# A nanobody against a DUF4303 domain protein

The starting design was a 118-residue nanobody directed at a DUF4303 domain-containing protein from Pectobacteriaceae. All structures here were modeled rather than measured, so every effect on binding is a prediction.

Target: MINLNIDRVASCFVRQIERAASVFSSHAENREVYAFCLDLDIENGGCRVSWNTQEAFDATLAEYRQQENRHSALDIDSVSGIKYNSGDFSFHLDELDDDDDGLAQALGDIMDQLGALYGEKGAEFYQQYYQSVVEKEIVSCAAGAIRQAQTALARFNQHADFIAFVTLHDADDDRLLSIMRQTVDDALLAKIFS

Starting nanobody: QVQLQESGGGLVQAGGSLRLSCAASGTIFKKYIMGWYRQAPGKERELVAGIGRIGGANYADSVKSRFTISRDNAKNTVYLQMNSLKPEDTAVYYCAAARSYLKGFQYWGQGTQVTVSS

Residues are numbered sequentially along each chain, without an antibody numbering scheme.

The nanobody's CDR2 lay along a target helix, with the backbone of residues 53 to 56 hydrogen-bonded to target D112. In CDR3, Y101 and L102 rested against the target's aromatic Y118, Y126 and Y130, while R99 and S100 met the target loop carrying E43 and N44. Framework L47 also touched target Y118, and K30 and K103 formed salt bridges with target D98 and D170, respectively.

Each design was made from, and compared with, the best so far, called the working design. Changes always refer to nanobody residues.

## G52->Y/K103->N

G52->Y/K103->N likely disfavored complex formation, and strongly. G52 in CDR2 had only grazed target D112, while K103 in CDR3 had paired with target D170. The variant had no reliable pose, so crowding by tyrosine and loss of the salt bridge both remained possible causes.

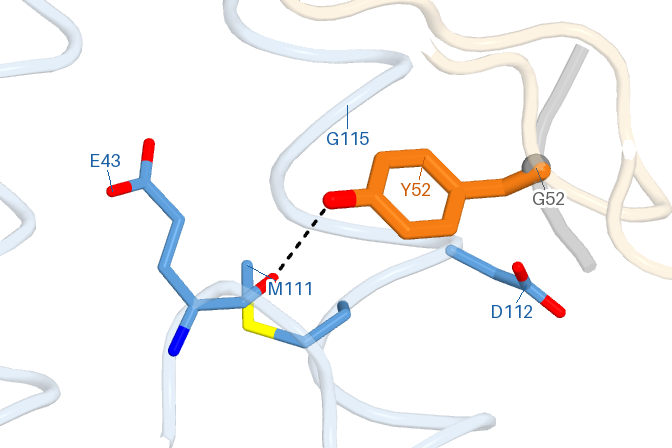
G52->Y near target M111 and D112, with the old side chain gray, the new one orange and target residues blue. The close-ups each come from a single predicted structure, whose polar contacts are dashed; the text counts only contacts that most of the models share.

## R53->S/I54->S

Under R53->S/I54->S, predicted affinity moved downward. R53 had touched target N44 and hydrogen-bonded to the backbone of target E43, and I54 had lain against target G108, D109 and D112. No dependable pose emerged; serines may have been too short to replace these contacts.

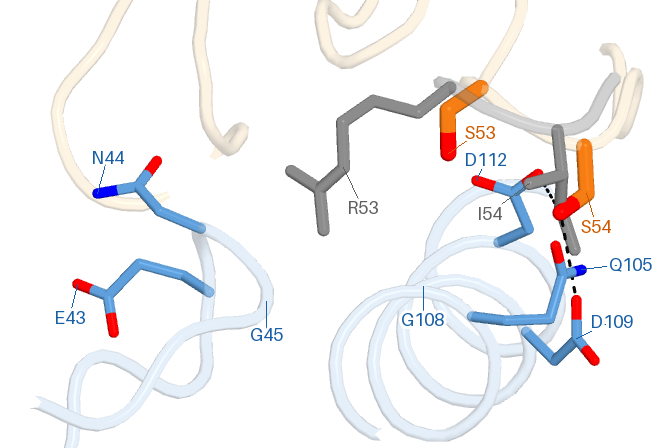
R53->S/I54->S beside target E43, N44, G108, D109 and D112.

## K30->L/L102->M

The K30->L/L102->M variant was predicted to associate far less readily than the working design. Leucine could not keep the CDR1 salt bridge to target D98, and flexible methionine replaced a branched side chain nestled among target E43, Y126, Q127 and Y130. Without a credible pose, neither change could be singled out.

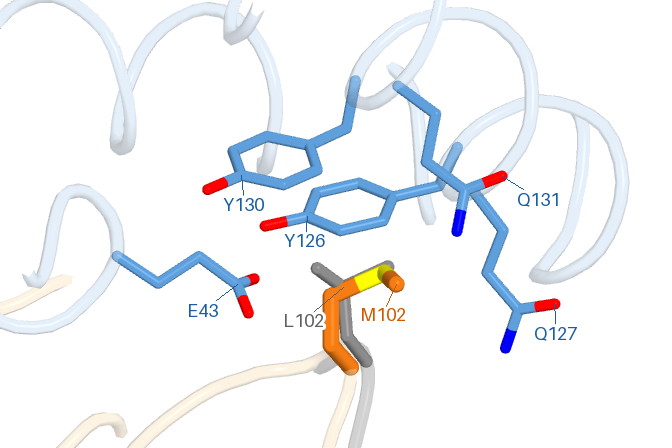
L102->M among target E43, Y126, Q127 and Y130.

## I54->V/Y101->E

The I54->V/Y101->E variant was expected to bind much less tightly, and its placement was uncertain. Valine trimmed the helix contact only modestly. Glutamate seemed the harsher change, putting a charge where the Y101 ring had covered target G115, Y118 and Y126.

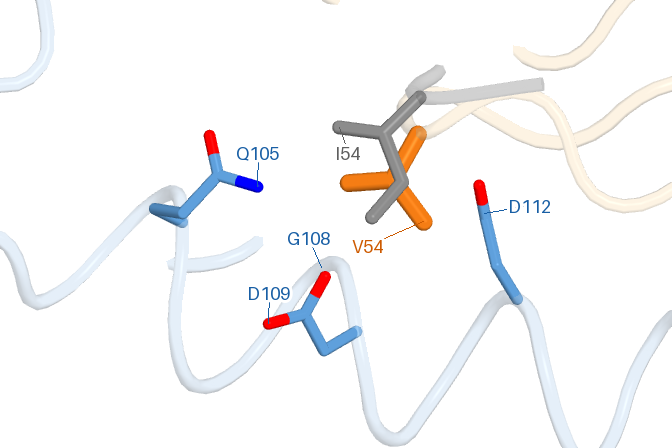
I54->V laid onto the earlier pose, near target G108, D109 and D112.

## R53->L/S100->Q

Checked by computation, R53->L/S100->Q looked like a large downgrade, with no trustworthy pose. Both positions had faced the target's polar E43–N44 loop. Leucine lacked arginine's hydrogen-bonding groups and positive charge, and glutamine may have fitted poorly where serine had touched target E43.

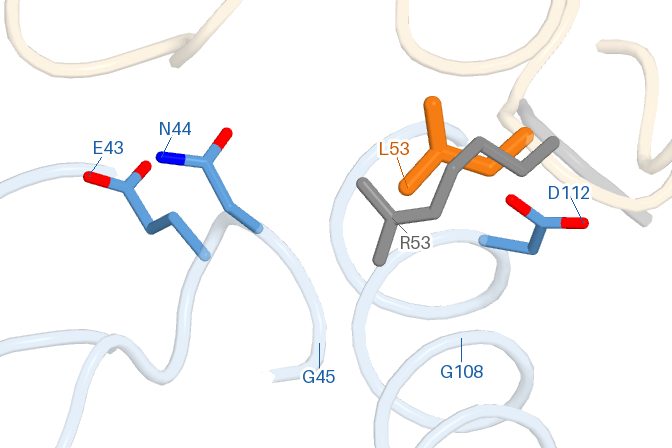
R53->L beside target E43, N44 and D112.

## I54->G/N58->F

I54->G/N58->F likely hindered complex formation severely. Glycine removed the side chain lying against the target helix, and phenylalanine gave up the hydrogen bonds from N58 to the backbone of target G115 and G119. The model found no convincing pose to distinguish these effects.

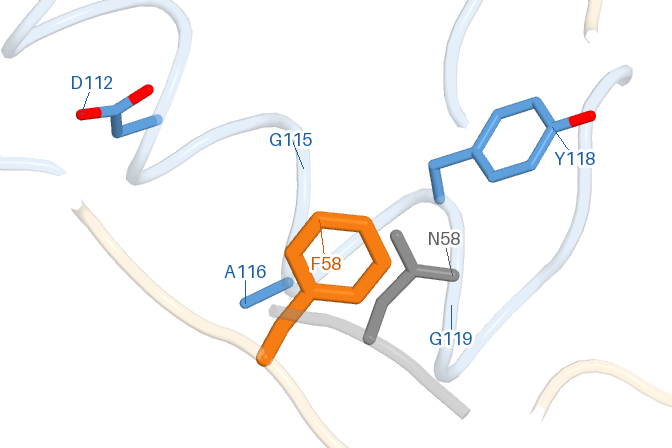
N58->F over target G115, A116, Y118 and G119.

## I54->T/L102->F

With I54->T/L102->F, computed affinity fell sharply and the pose was unresolved. Threonine offered less nonpolar surface to the target helix. Phenylalanine might have suited target Y126 and Y130 chemically, but could have been too bulky for the space leucine had occupied.

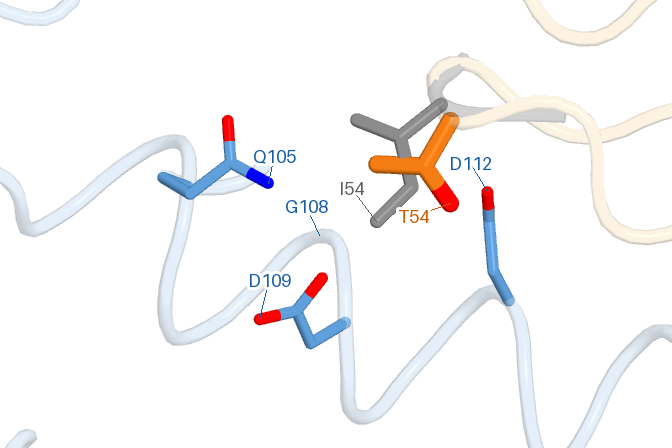
I54->T laid onto the earlier pose, beside target G108, D109 and D112.

## I54->E/N58->F

The I54->E/N58->F variant was predicted to associate more readily, and became the working design. F58 lay over target G115, A116 and G119, small residues that can let a ring approach a helix closely. E54 kept the backbone bond to target D112 and reached target Q105, despite sitting near the like charge of target D109. The backbones of Y101 and L102 also gained hydrogen bonds to target E43.

This design differed from I54->G/N58->F only at position 54, so alongside F58, glutamate was clearly preferred to glycine, perhaps for its packing or its less flexible backbone.

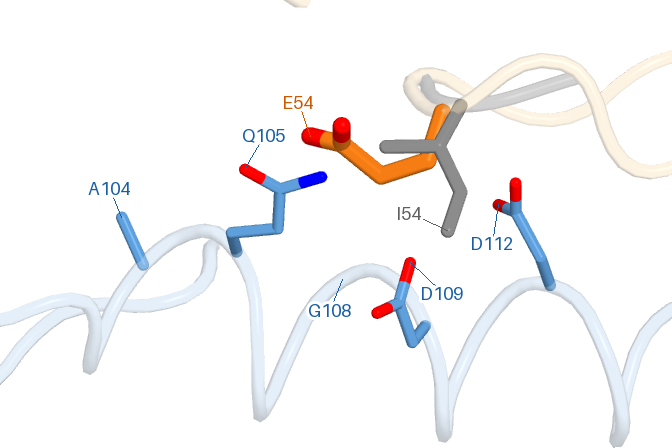
I54->E near target Q105, G108, D109 and D112.

## S100->T/L102->S

The S100->T/L102->S variant was expected to bind more tightly, and both changes were carried forward. S102 exchanged leucine's packing for side-chain hydrogen bonds to target E43 and Q127, suggesting that this partly polar site welcomed a small hydroxyl group. T100 still touched target E43 but lost the hydrogen bond that S100 had made there in the working design. R99 gained one to target N44.

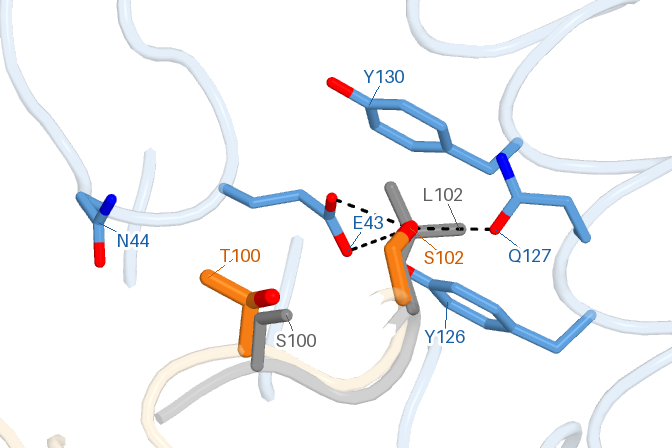
S100->T/L102->S with target E43, N44, Y126, Q127 and Y130.

## G52->R/R99->E

In the model, G52->R/R99->E looked like a major step down. R52 formed a salt bridge with target D112, touched target M111 and bonded to the backbone of target G108. However, R53 lost its bonds to target E43 and D112, and E99 scarcely reached target N44, formerly a hydrogen-bond partner. A negative charge near this acidic loop, or the disturbance to CDR2, may have outweighed the new bridge.

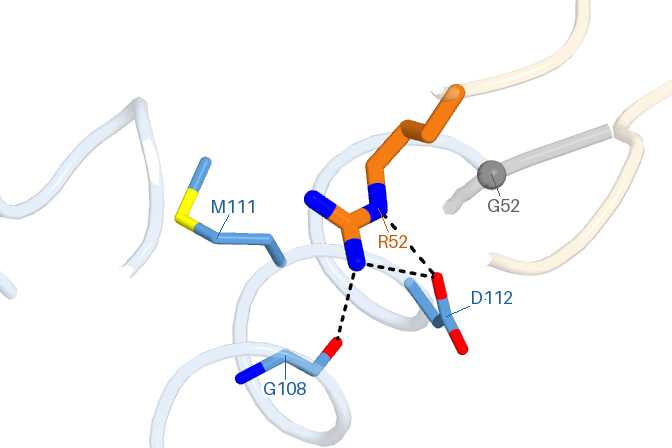
G52->R beside target G108, M111 and D112.

## E54->A/F58->L

E54->A/F58->L likely weighed heavily against complex formation, and left no well-defined pose. Both changes shrank side chains lying on the target helix. Alanine probably could not reach target Q105, and leucine lacked the flat face that had covered target G115, A116 and G119.

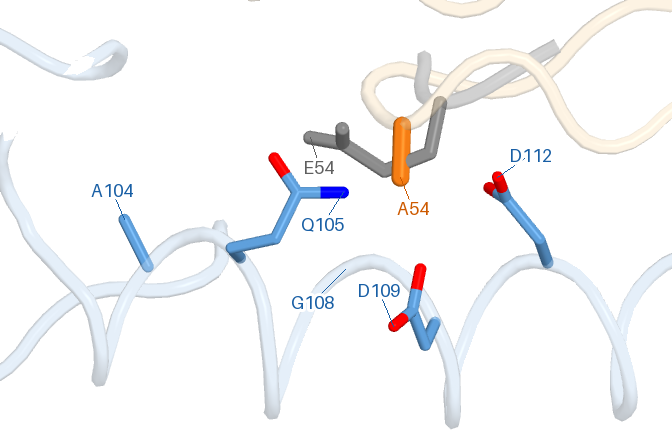
E54->A near target Q105, G108, D109 and D112.

## G52->N/E54->L

Under G52->N/E54->L, predicted affinity rose, making this the working design. The pose shifted: N52 hydrogen-bonded to target D112, and both N52 and L54 settled against target M111. Leucine plausibly suited that nonpolar partner, and it removed the charge near target D109.

Target Y118 gained a hydrogen bond from framework Y37 and packing from L47 and F58, while R53 lost its bonds to target E43 and D112. The benefit may have come from this reseating as a whole.

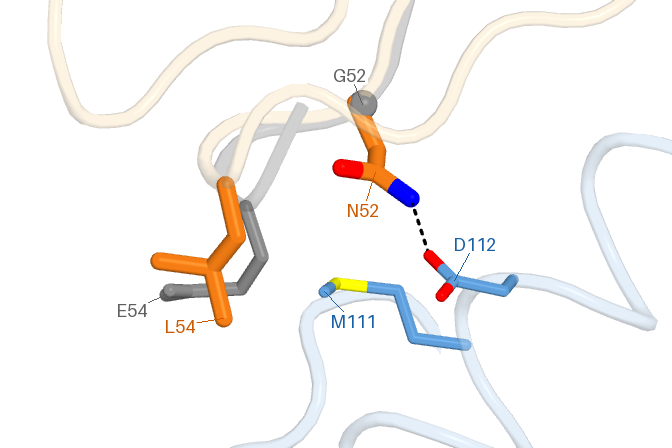
G52->N/E54->L at target M111 and D112, with the old nanobody laid onto the new pose.

## G56->D/R99->H

The G56->D/R99->H variant was predicted to associate much less readily, and could not be placed reliably. G56 had skimmed target D112, so aspartate risked charge repulsion. R99 had by then formed a salt bridge with target D41 and hydrogen bonds with target N44 and H169, which the shorter, mostly neutral histidine was unlikely to preserve in full.

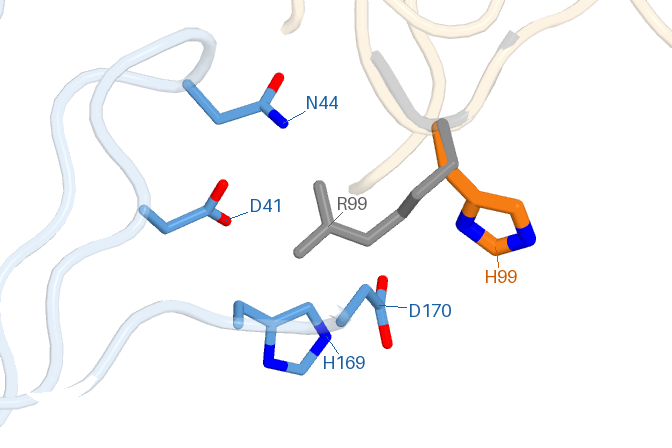
R99->H laid onto the earlier pose, near target D41, N44, H169 and D170.

## F58->E/T100->N

The F58->E/T100->N variant was expected to bind far less tightly. It adopted a different pose, with E58 against target S72 and A73, and N100 leaving target E43 for target N85 and G87. Replacing the ring that had covered target G115, A116, Y118 and G119 with a charge may have undermined the original fit.

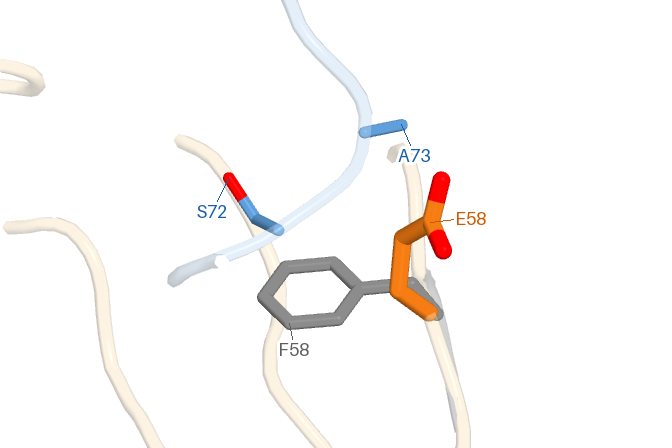
F58->E near target S72 and A73, with the old nanobody laid onto the new pose.

## T100->H/F105->W

Checked computationally, T100->H/F105->W looked like an upgrade, and both changes were kept. H100 preserved the contact with target E43 and added hydrogen bonds to target D41 and N44. W105, also in CDR3, rested on target Y118 as phenylalanine had, but could now hydrogen-bond to it. Both rings thus combined packing with polar contacts, apparently offsetting the loss of the salt bridge between R99 and target D41.

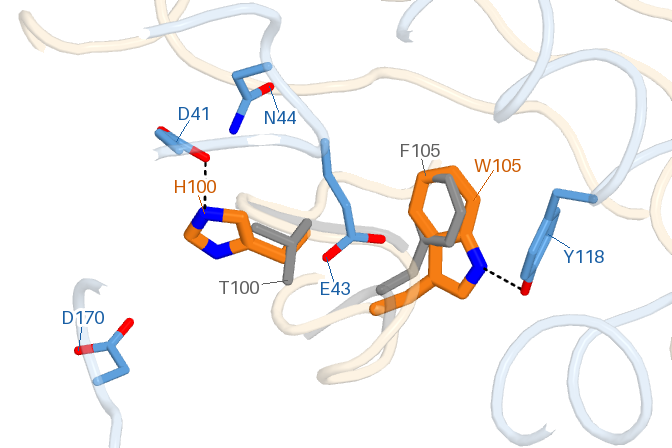
T100->H/F105->W with target D41, E43, N44 and Y118.

## L54->E/Y101->A

L54->E/Y101->A likely disfavored complex formation by a wide margin, and gave no reliable pose. Alanine removed the ring lying against target G115, Y118 and Y126, while glutamate replaced leucine beside target M111. Since E54 had been acceptable in an earlier pose, losing tyrosine was the more probable cause, though it was not tested alone.

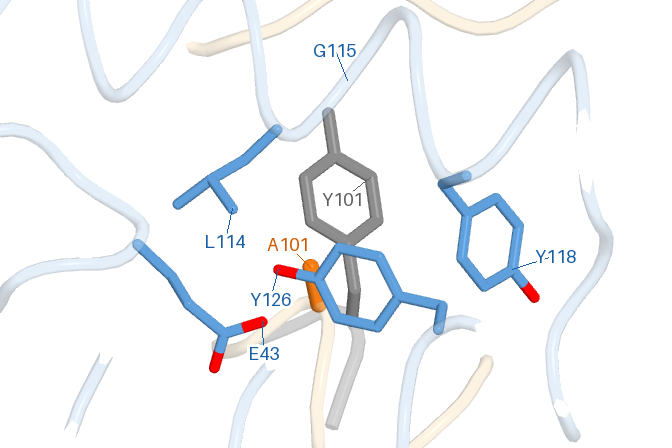
Y101->A laid onto the earlier pose, near target G115, Y118 and Y126.

## The final design

The best design carried G52->N/I54->L/N58->F/S100->H/L102->S/F105->W. It was predicted to bind far better than the starting nanobody, with a confidently modeled interface.

Final nanobody: QVQLQESGGGLVQAGGSLRLSCAASGTIFKKYIMGWYRQAPGKERELVAGINRLGGAFYADSVKSRFTISRDNAKNTVYLQMNSLKPEDTAVYYCAAARHYSKGWQYWGQGTQVTVSS

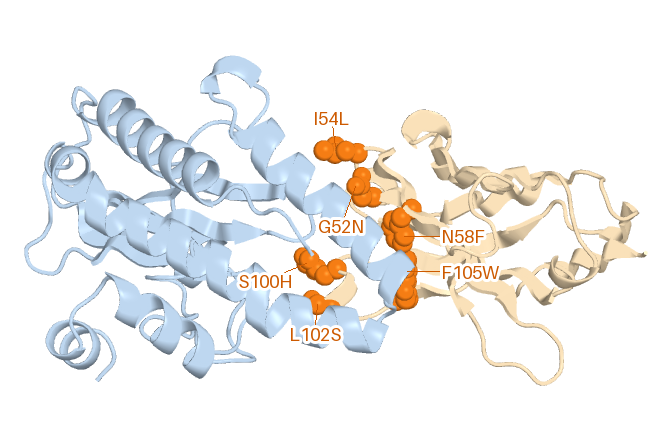
The final complex, with the target pale blue, the nanobody pale orange and side chains that differ from the start as orange spheres.

## What the predictions favor

Because changes came in pairs, these preferences are mostly inferences.

Along the target helix, the predictions favored a compact hydrogen-bonding residue at nanobody position 52 for target D112, leucine at 54 for target M111, and an aromatic ring at 58 over target G115, A116 and G119. Target Y118 was a hub, met by nanobody Y37, L47, F58, Y101 and W105.

Around target D41, E43 and N44, they favored hydrogen-bond donors: histidine at nanobody position 100, serine at 102, and the original arginines at 53 and 99.

Changes to avoid, all seen in designs predicted to bind less well, were replacing Y101, shortening the side chain at 54, putting bulky residues at 52 or 102, and introducing acids at 56, 58 or 99. Overall, the models favored rings against the target's helical surface and polar side chains facing its acidic loop.